# A nanobody on the strands of ribosomal protein bL21

The surface this nanobody covers is a set of beta strands and neighbouring loops on large ribosomal subunit protein bL21 from Desulfovibrionales. It offers a largely hydrophobic patch, with an arginine and a glutamate to one side and a loop whose backbone is open to hydrogen bonding. None of the binders here has been made or tested, and all structures and binding effects are computed.

Target sequence: MRYAIVESGGKQYRMEEGLSLKVDRIQAEPGTDVILDKVLMVGGENEAKAGQPYLPEASVACEVLEHGRDKKIIVFRFLRRKDSRKKQGHRQEFTRVKVKSIQA

Starting nanobody: EVQLVESGGGLVQAGGSLRLSCAASGFTSGPNFMDWYRQAPGKQRVVVASIDIDGDTAYSNSVKGRFTISRDNAKNTVYLQMNSLKPEDTAVYYCAAIQIGPGLKVSLYWGQGTQVTVSS

Structure prediction before any mutation:
Amino acid sequence: MRYAIVESGGKQYRMEEGLSLKVDRIQAEPGTDVILDKVLMVGGENEAKAGQPYLPEASVACEVLEHGRDKKIIVFRFLRRKDSRKKQGHRQEFTRVKVKSIQA
Amino acid sequence: EVQLVESGGGLVQAGGSLRLSCAASGFTSGPNFMDWYRQAPGKQRVVVASIDIDGDTAYSNSVKGRFTISRDNAKNTVYLQMNSLKPEDTAVYYCAAIQIGPGLKVSLYWGQGTQVTVSS
């Protein structure tokens, strides 16, 4: 299996063709393709190639599947009073993508 | 200096199990990903399992359901539990570490490998 290490939204993700994964929110509509061109490394089959910091001809094509928000830890907040503060709404916005192809 | 040392390889009958270990040293912080690769005779070296710093795992289709990668952060050690072994699993198994450093510099480190031989 070939994989790429891709930077998106200041985070690094391991992406493999056919994989679906959550990444930080990307500004794109569900059902569209996005090209992620900040590829740090390609590996998994043959010798790995690493960029400085990016591989200039490498890209990862993804389909945007959906957007959403993750629930953070909800049950861990108890307060001195039963009416507790509002839930700490630090929901991380995400985009679920499907990796269609890795061009290296 | 960074070192990866594999152990646990050997000869086993088909259907058997082995547990590989990879002891990592010399990292100032943990690597972003730890992988197991294998190289069968006459074949390319290919990744079979990966684990990241958060414990998320990935497997190749050929080993999914039979192999389990795990990590002990206190010991800086990664394991590959190999069950239901097949002759096709015969290979030299290598531990690899991927470190993403300042400036997004990617460093790739390899162990020396450990032989796994599965007899029919």

Residues are numbered sequentially along each chain, not by an antibody scheme. At the start, the binder's CDR1 and CDR2 meet target R14, its framework holds target Y3 and G44, and its CDR3 covers target L40 and M41. Each mutant is built on and compared with the baseline, the best design so far.

## CDR3 and the hydrophobic patch

What happens with L104->Y and L108->Y in the binder's CDR3?

Result: Computed binding goes down, and the baseline stays. Binder L104 rests against target L40, P53 and Y54, and binder L108 against target M41. Tyrosines may be too bulky or polar here, but the mutant cannot be placed reliably enough to tell.

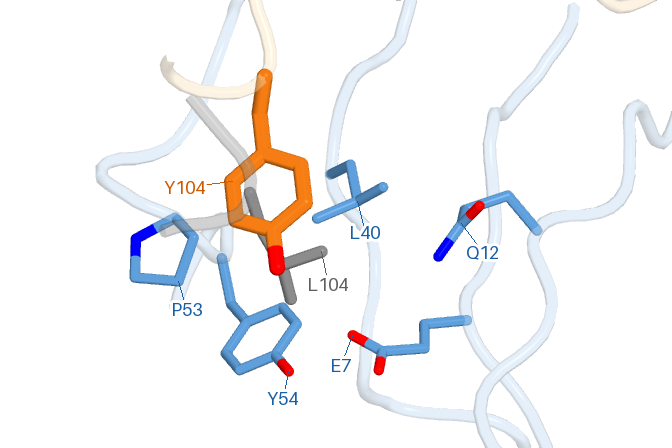
L104->Y is shown with the old side chain gray, the new one orange, and target E7, Q12, L40, P53 and Y54 blue. Each close-up shows one of several predicted models, with close polar atoms joined by dashes; some don't hold up in repeat predictions, and the text doesn't count them.

How does the binder fare with Y59->L in CDR2 and V106->Y in CDR3?

Result: It comes out far behind in the prediction, so neither mutation is kept. Binder Y59 only grazes target M1, whereas V106 nestles against target L40, M41 and A50. Crowding by the new ring is a plausible cause, though the mutant has no dependable bound structure.

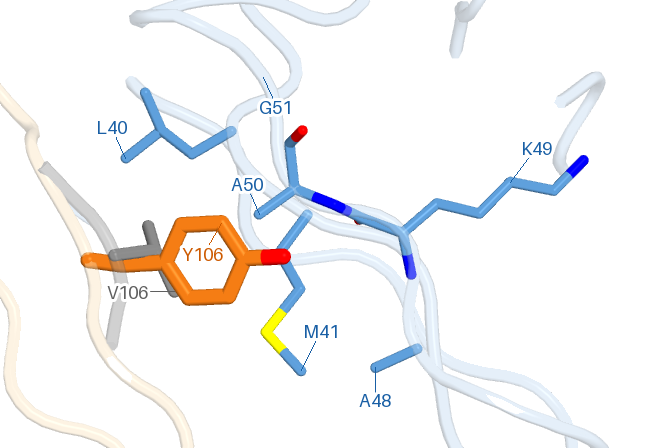
V106->Y is laid onto the earlier design's pose beside target L40, M41 and A50.

## CDR1 and CDR3 across the strands

What do F33->W in CDR1 and G103->S in CDR3 do?

Result: The mutant is predicted to bind more tightly and becomes the baseline. Binder W33 keeps phenylalanine's contacts with target I5 and R14 and also reaches Y13. Binder position 103 skims target P53 before and after, while binder V106 loses target A50. The broader ring probably helps by covering more of the strand, although the mutations are not separated.

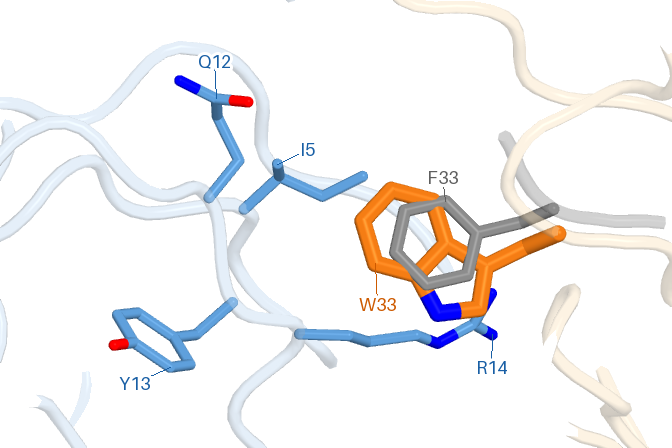
F33->W appears with target I5, Q12, Y13 and R14.

What if this baseline takes D35->N in CDR1 and L104->G in CDR3?

Result: The pair is predicted to be very damaging and is dropped. Neutral asparagine cannot reproduce the salt bridge from binder D35 to target R14, and glycine removes the side chain lying on target L40 and Y54. Either loss could matter, and the mutant's placement is uncertain.

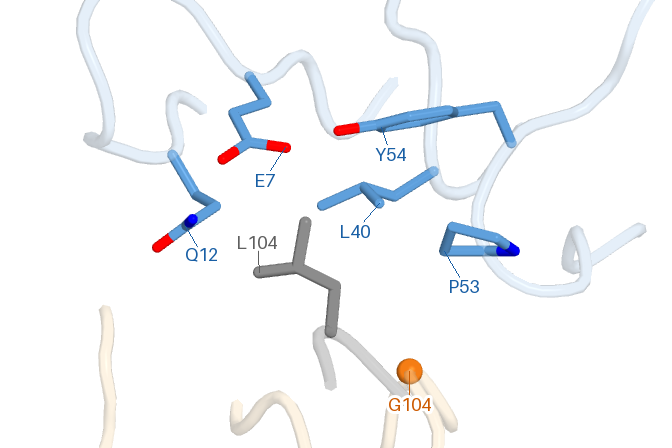
L104->G is drawn near target L40, P53 and Y54.

How do S103->L and L108->N, both in CDR3, affect the binder?

Result: Computed binding falls sharply, leaving the baseline in place. Binder L103 brushes target P53 much as serine does. Binder L108 sits against target M41, but N108 makes only glancing contact with target Y3, M41 and A48, suggesting that a polar amide covers this patch poorly. Binder W33 gains target Q12, while binder Y37 loses its hydrogen bond to the target G44 backbone.

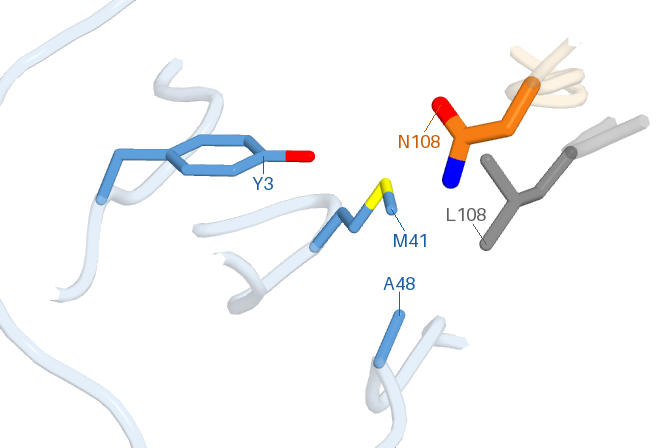
L108->N is shown beside target Y3, M41 and A48.

What follows from D35->Y in CDR1 with I100->Q in CDR3?

Result: The mutant is predicted to bind much more weakly and is set aside. Tyrosine removes the charge paired with target R14, and glutamine replaces a hydrophobic side chain resting on target Q12. No trustworthy arrangement emerges to show what either does instead.

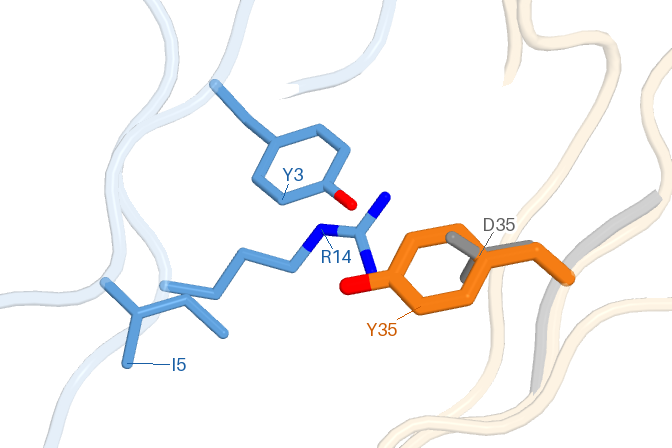
D35->Y is overlaid on the earlier design's pose with target Y3, I5 and R14.

What about W33->F and D35->S, both in CDR1?

Result: This mutant falls far behind in the prediction and is not kept. Its bound position is unresolved. Phenylalanine already fits against target I5 and R14 in the starting design, so suspicion falls mainly on serine, which cannot form a salt bridge with that arginine.

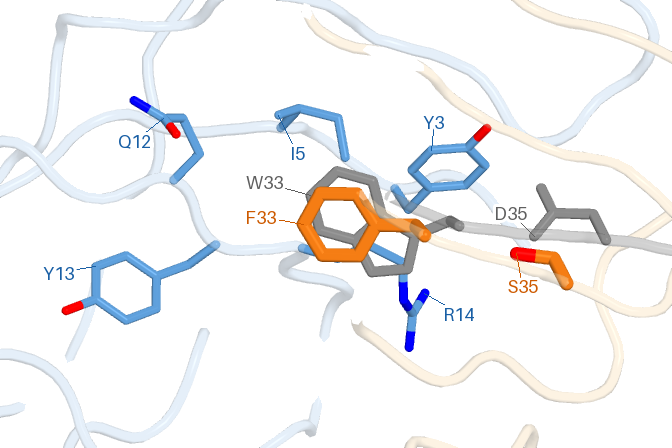
W33->F and D35->S appear with target Y3, I5, Y13 and R14.

And W33->D with D35->Q at the same positions?

Result: Computed binding drops steeply, and the baseline holds. The binder gives up both the ring covering target I5, Y13 and R14 and its original salt bridge. An acid at binder position 33 apparently cannot compensate, though the new contacts cannot be assigned.

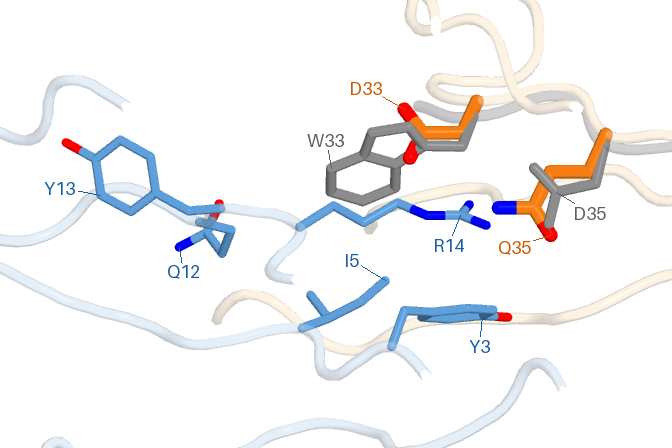
W33->D and D35->Q are laid onto the earlier design's pose near target I5, Y13 and R14.

How does the binder respond to I98->L and V106->L in CDR3?

Result: It is predicted to bind more weakly, so both mutations are discarded. Binder position 98 still meets target Y3 and M41, position 106 still meets target L40 and M41, and both leucines add target I5. Binder R45 also gains backbone hydrogen bonding with target N46. However, binder Y37 loses its hydrogen bond to target Y3, and binder L104 leaves target Y54. The altered side-chain shapes may shift the fit unfavorably.

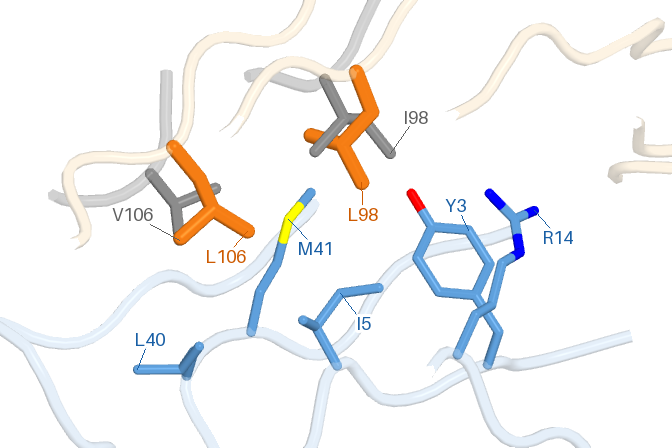
I98->L and V106->L are drawn among target Y3, I5, L40 and M41.

## The CDR loops around target Q12, R14 and E16

What is the effect of S50->F in CDR2 with L108->I in CDR3?

Result: The pair is predicted to be tolerated, with about the same binding, and the baseline is unchanged. Binder position 50 trades a hydrogen bond to target R14 for packing against R14 and E16, perhaps an even exchange. Binder I108 preserves the hydrophobic contact with target M41.

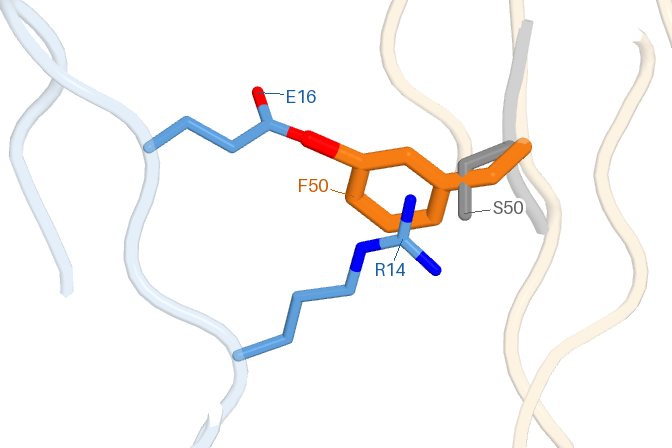
S50->F is shown next to target R14 and E16.

Where do I100->Y and S103->F in CDR3 leave the design?

Result: It lands far behind in the prediction and is not carried forward. Binder Y100 keeps target Q12 and adds I5, which binder W33 loses, while F103 still only skims target P53. Binder D35 gains a hydrogen bond to target Y3, and binder Q44 and R45 engage target N46. Tyrosine may displace the tryptophan, but the contacts do not readily explain so large a decline.

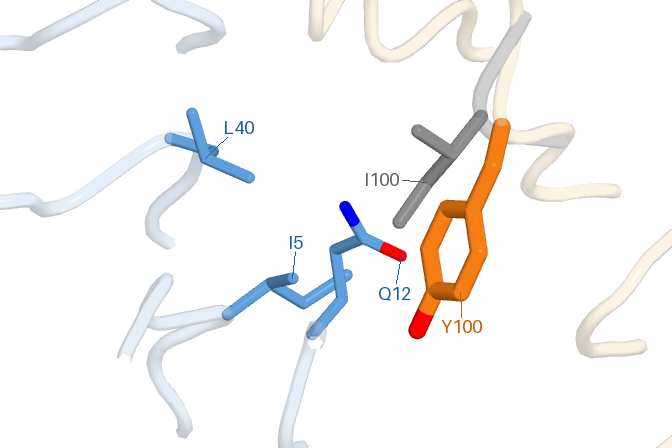
I100->Y appears beside target I5, Q12 and L40.

What comes of W33->Q in CDR1 and S50->T in CDR2?

Result: Computed binding goes far down, and the baseline remains. Binder T50 retains serine's hydrogen bond to target R14. Binder Q33 hydrogen-bonds to target Y3 instead of covering I5, Y13 and R14, while binder Y37 loses its hydrogen bond to target Y3 and binder I98 its packing there. Removing the ring seems the likelier cause.

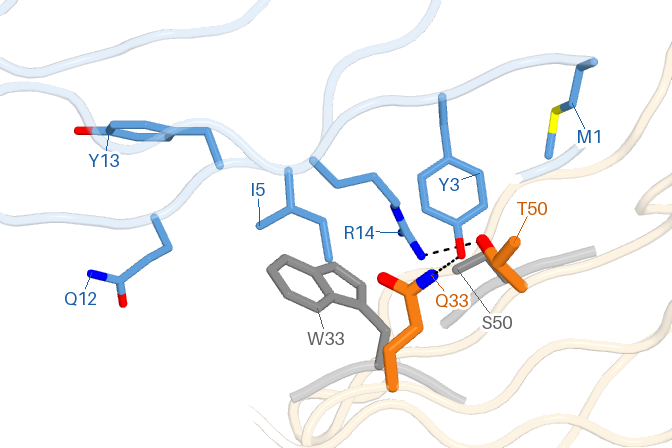
W33->Q and S50->T are drawn with target Y3, I5, Y13 and R14.

How does D35->I in CDR1 combine with V106->I in CDR3?

Result: Together they are predicted to be severely damaging, and neither is retained. Isoleucine offers no charge to target R14, and at binder position 106 it adds bulk against target L40 and M41. The complex cannot be modelled with confidence, but the other D35 mutants point toward the missing salt bridge.

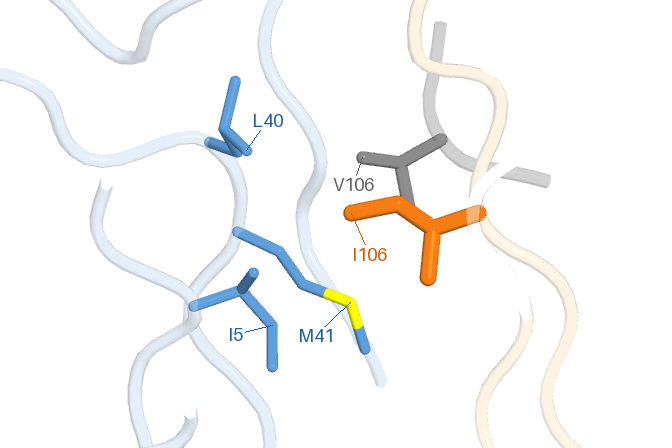
V106->I is shown near target I5, L40 and M41.

What if W33->F in CDR1 is paired with T57->E in CDR2?

Result: The mutant comes out behind in the prediction, so the baseline stands. Binder F33 reaches target I5, Y13 and R14 just as W33 does, and neither residue at binder position 57 makes lasting target contact. Binder V47, S50 and I100 even gain packing against target Y3, R14 and L40, respectively. These contacts leave the decline unexplained.

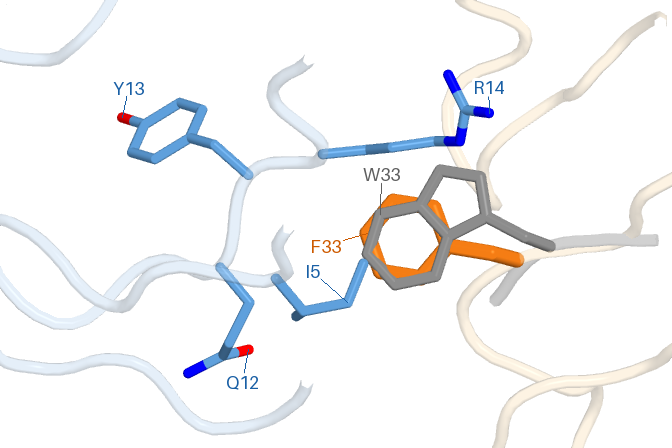
W33->F appears against target I5, Q12, Y13 and R14.

What happens with A58->S in CDR2 and S103->K in CDR3?

Result: Computed binding goes up, and both mutations enter the baseline. Binder A58 hardly reaches target E16, whereas S58 forms a hydrogen bond with it, as suits a small hydroxyl group near an acid. Binder K103, like serine, only brushes target P53. The new bond is a plausible explanation, but lysine may also contribute.

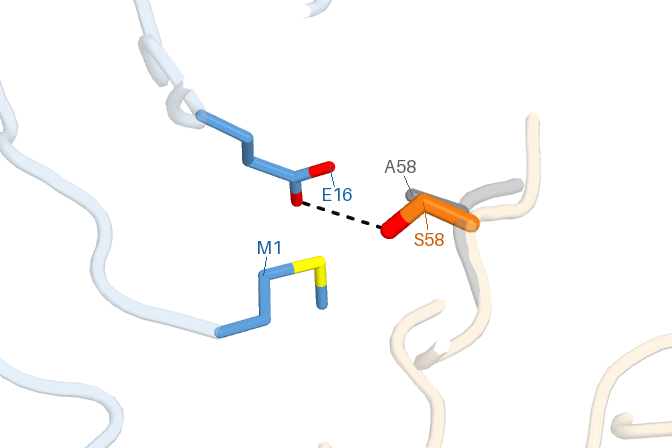
A58->S is drawn beside target M1 and E16.

How does this baseline fare with W33->E in CDR1 and L104->M in CDR3?

Result: The mutant is predicted to bind far more weakly and is dropped. Binder E33 replaces the ring's packing with a salt bridge to target R14, but binder D35 loses its own and hydrogen-bonds to target Y3. Binder Y37 loses its hydrogen bond to that tyrosine, and binder I98 its packing. Binder M104 keeps target Q12 and L40 but exchanges Y54 for E7, while binder V106 and L108 gain target A50 and A48, respectively. The acids may compete for the arginine and unsettle their neighbours.

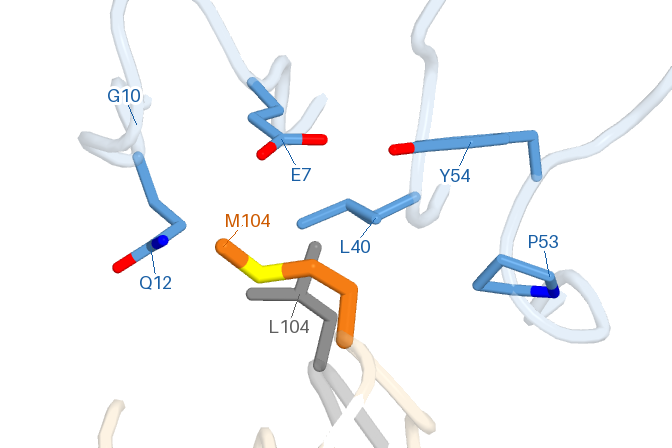
L104->M is shown among target E7, Q12, L40 and Y54.

## The whole interface

The best design overall carries F33->W, A58->S and G103->K. It comes out far ahead of the start in the prediction, with a confidently modelled interface.

Final nanobody: EVQLVESGGGLVQAGGSLRLSCAASGFTSGPNWMDWYRQAPGKQRVVVASIDIDGDTSYSNSVKGRFTISRDNAKNTVYLQMNSLKPEDTAVYYCAAIQIGPKLKVSLYWGQGTQVTVSS

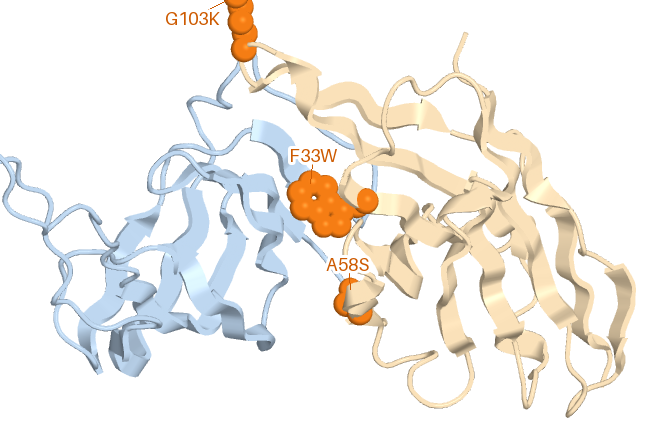
The final complex shows the target in pale blue and the binder in pale orange, with side chains that differ from the start as orange spheres.

Around target R14, the predictions favor a broad aromatic ring at binder position 33 and aspartate at 35. Nearby, serine at binder position 58 offers a hydrogen bond to target E16, and position 50 appears to accept serine or phenylalanine. Binder framework residues Y37, R45 and V47, never mutated here, hold target Y3 and the backbone of G44 and N46.

Across target Y3, Q12, L40, M41 and Y54, the predictions favor the binder's aliphatic I98, I100, L104 and V106, with leucine or isoleucine at 108. Binder position 103 stays at the rim, where serine and lysine occur in improved mutants.

Because the mutations come in pairs, each single-position preference is an inference. With that limit, the predictions argue against replacing binder D35, putting an acid or amide at 33, or exchanging the aliphatic CDR3 contacts for tyrosine, amides or glycine. Even a mutation that adds contacts deserves caution if it disturbs the existing hold on target Y3 and R14.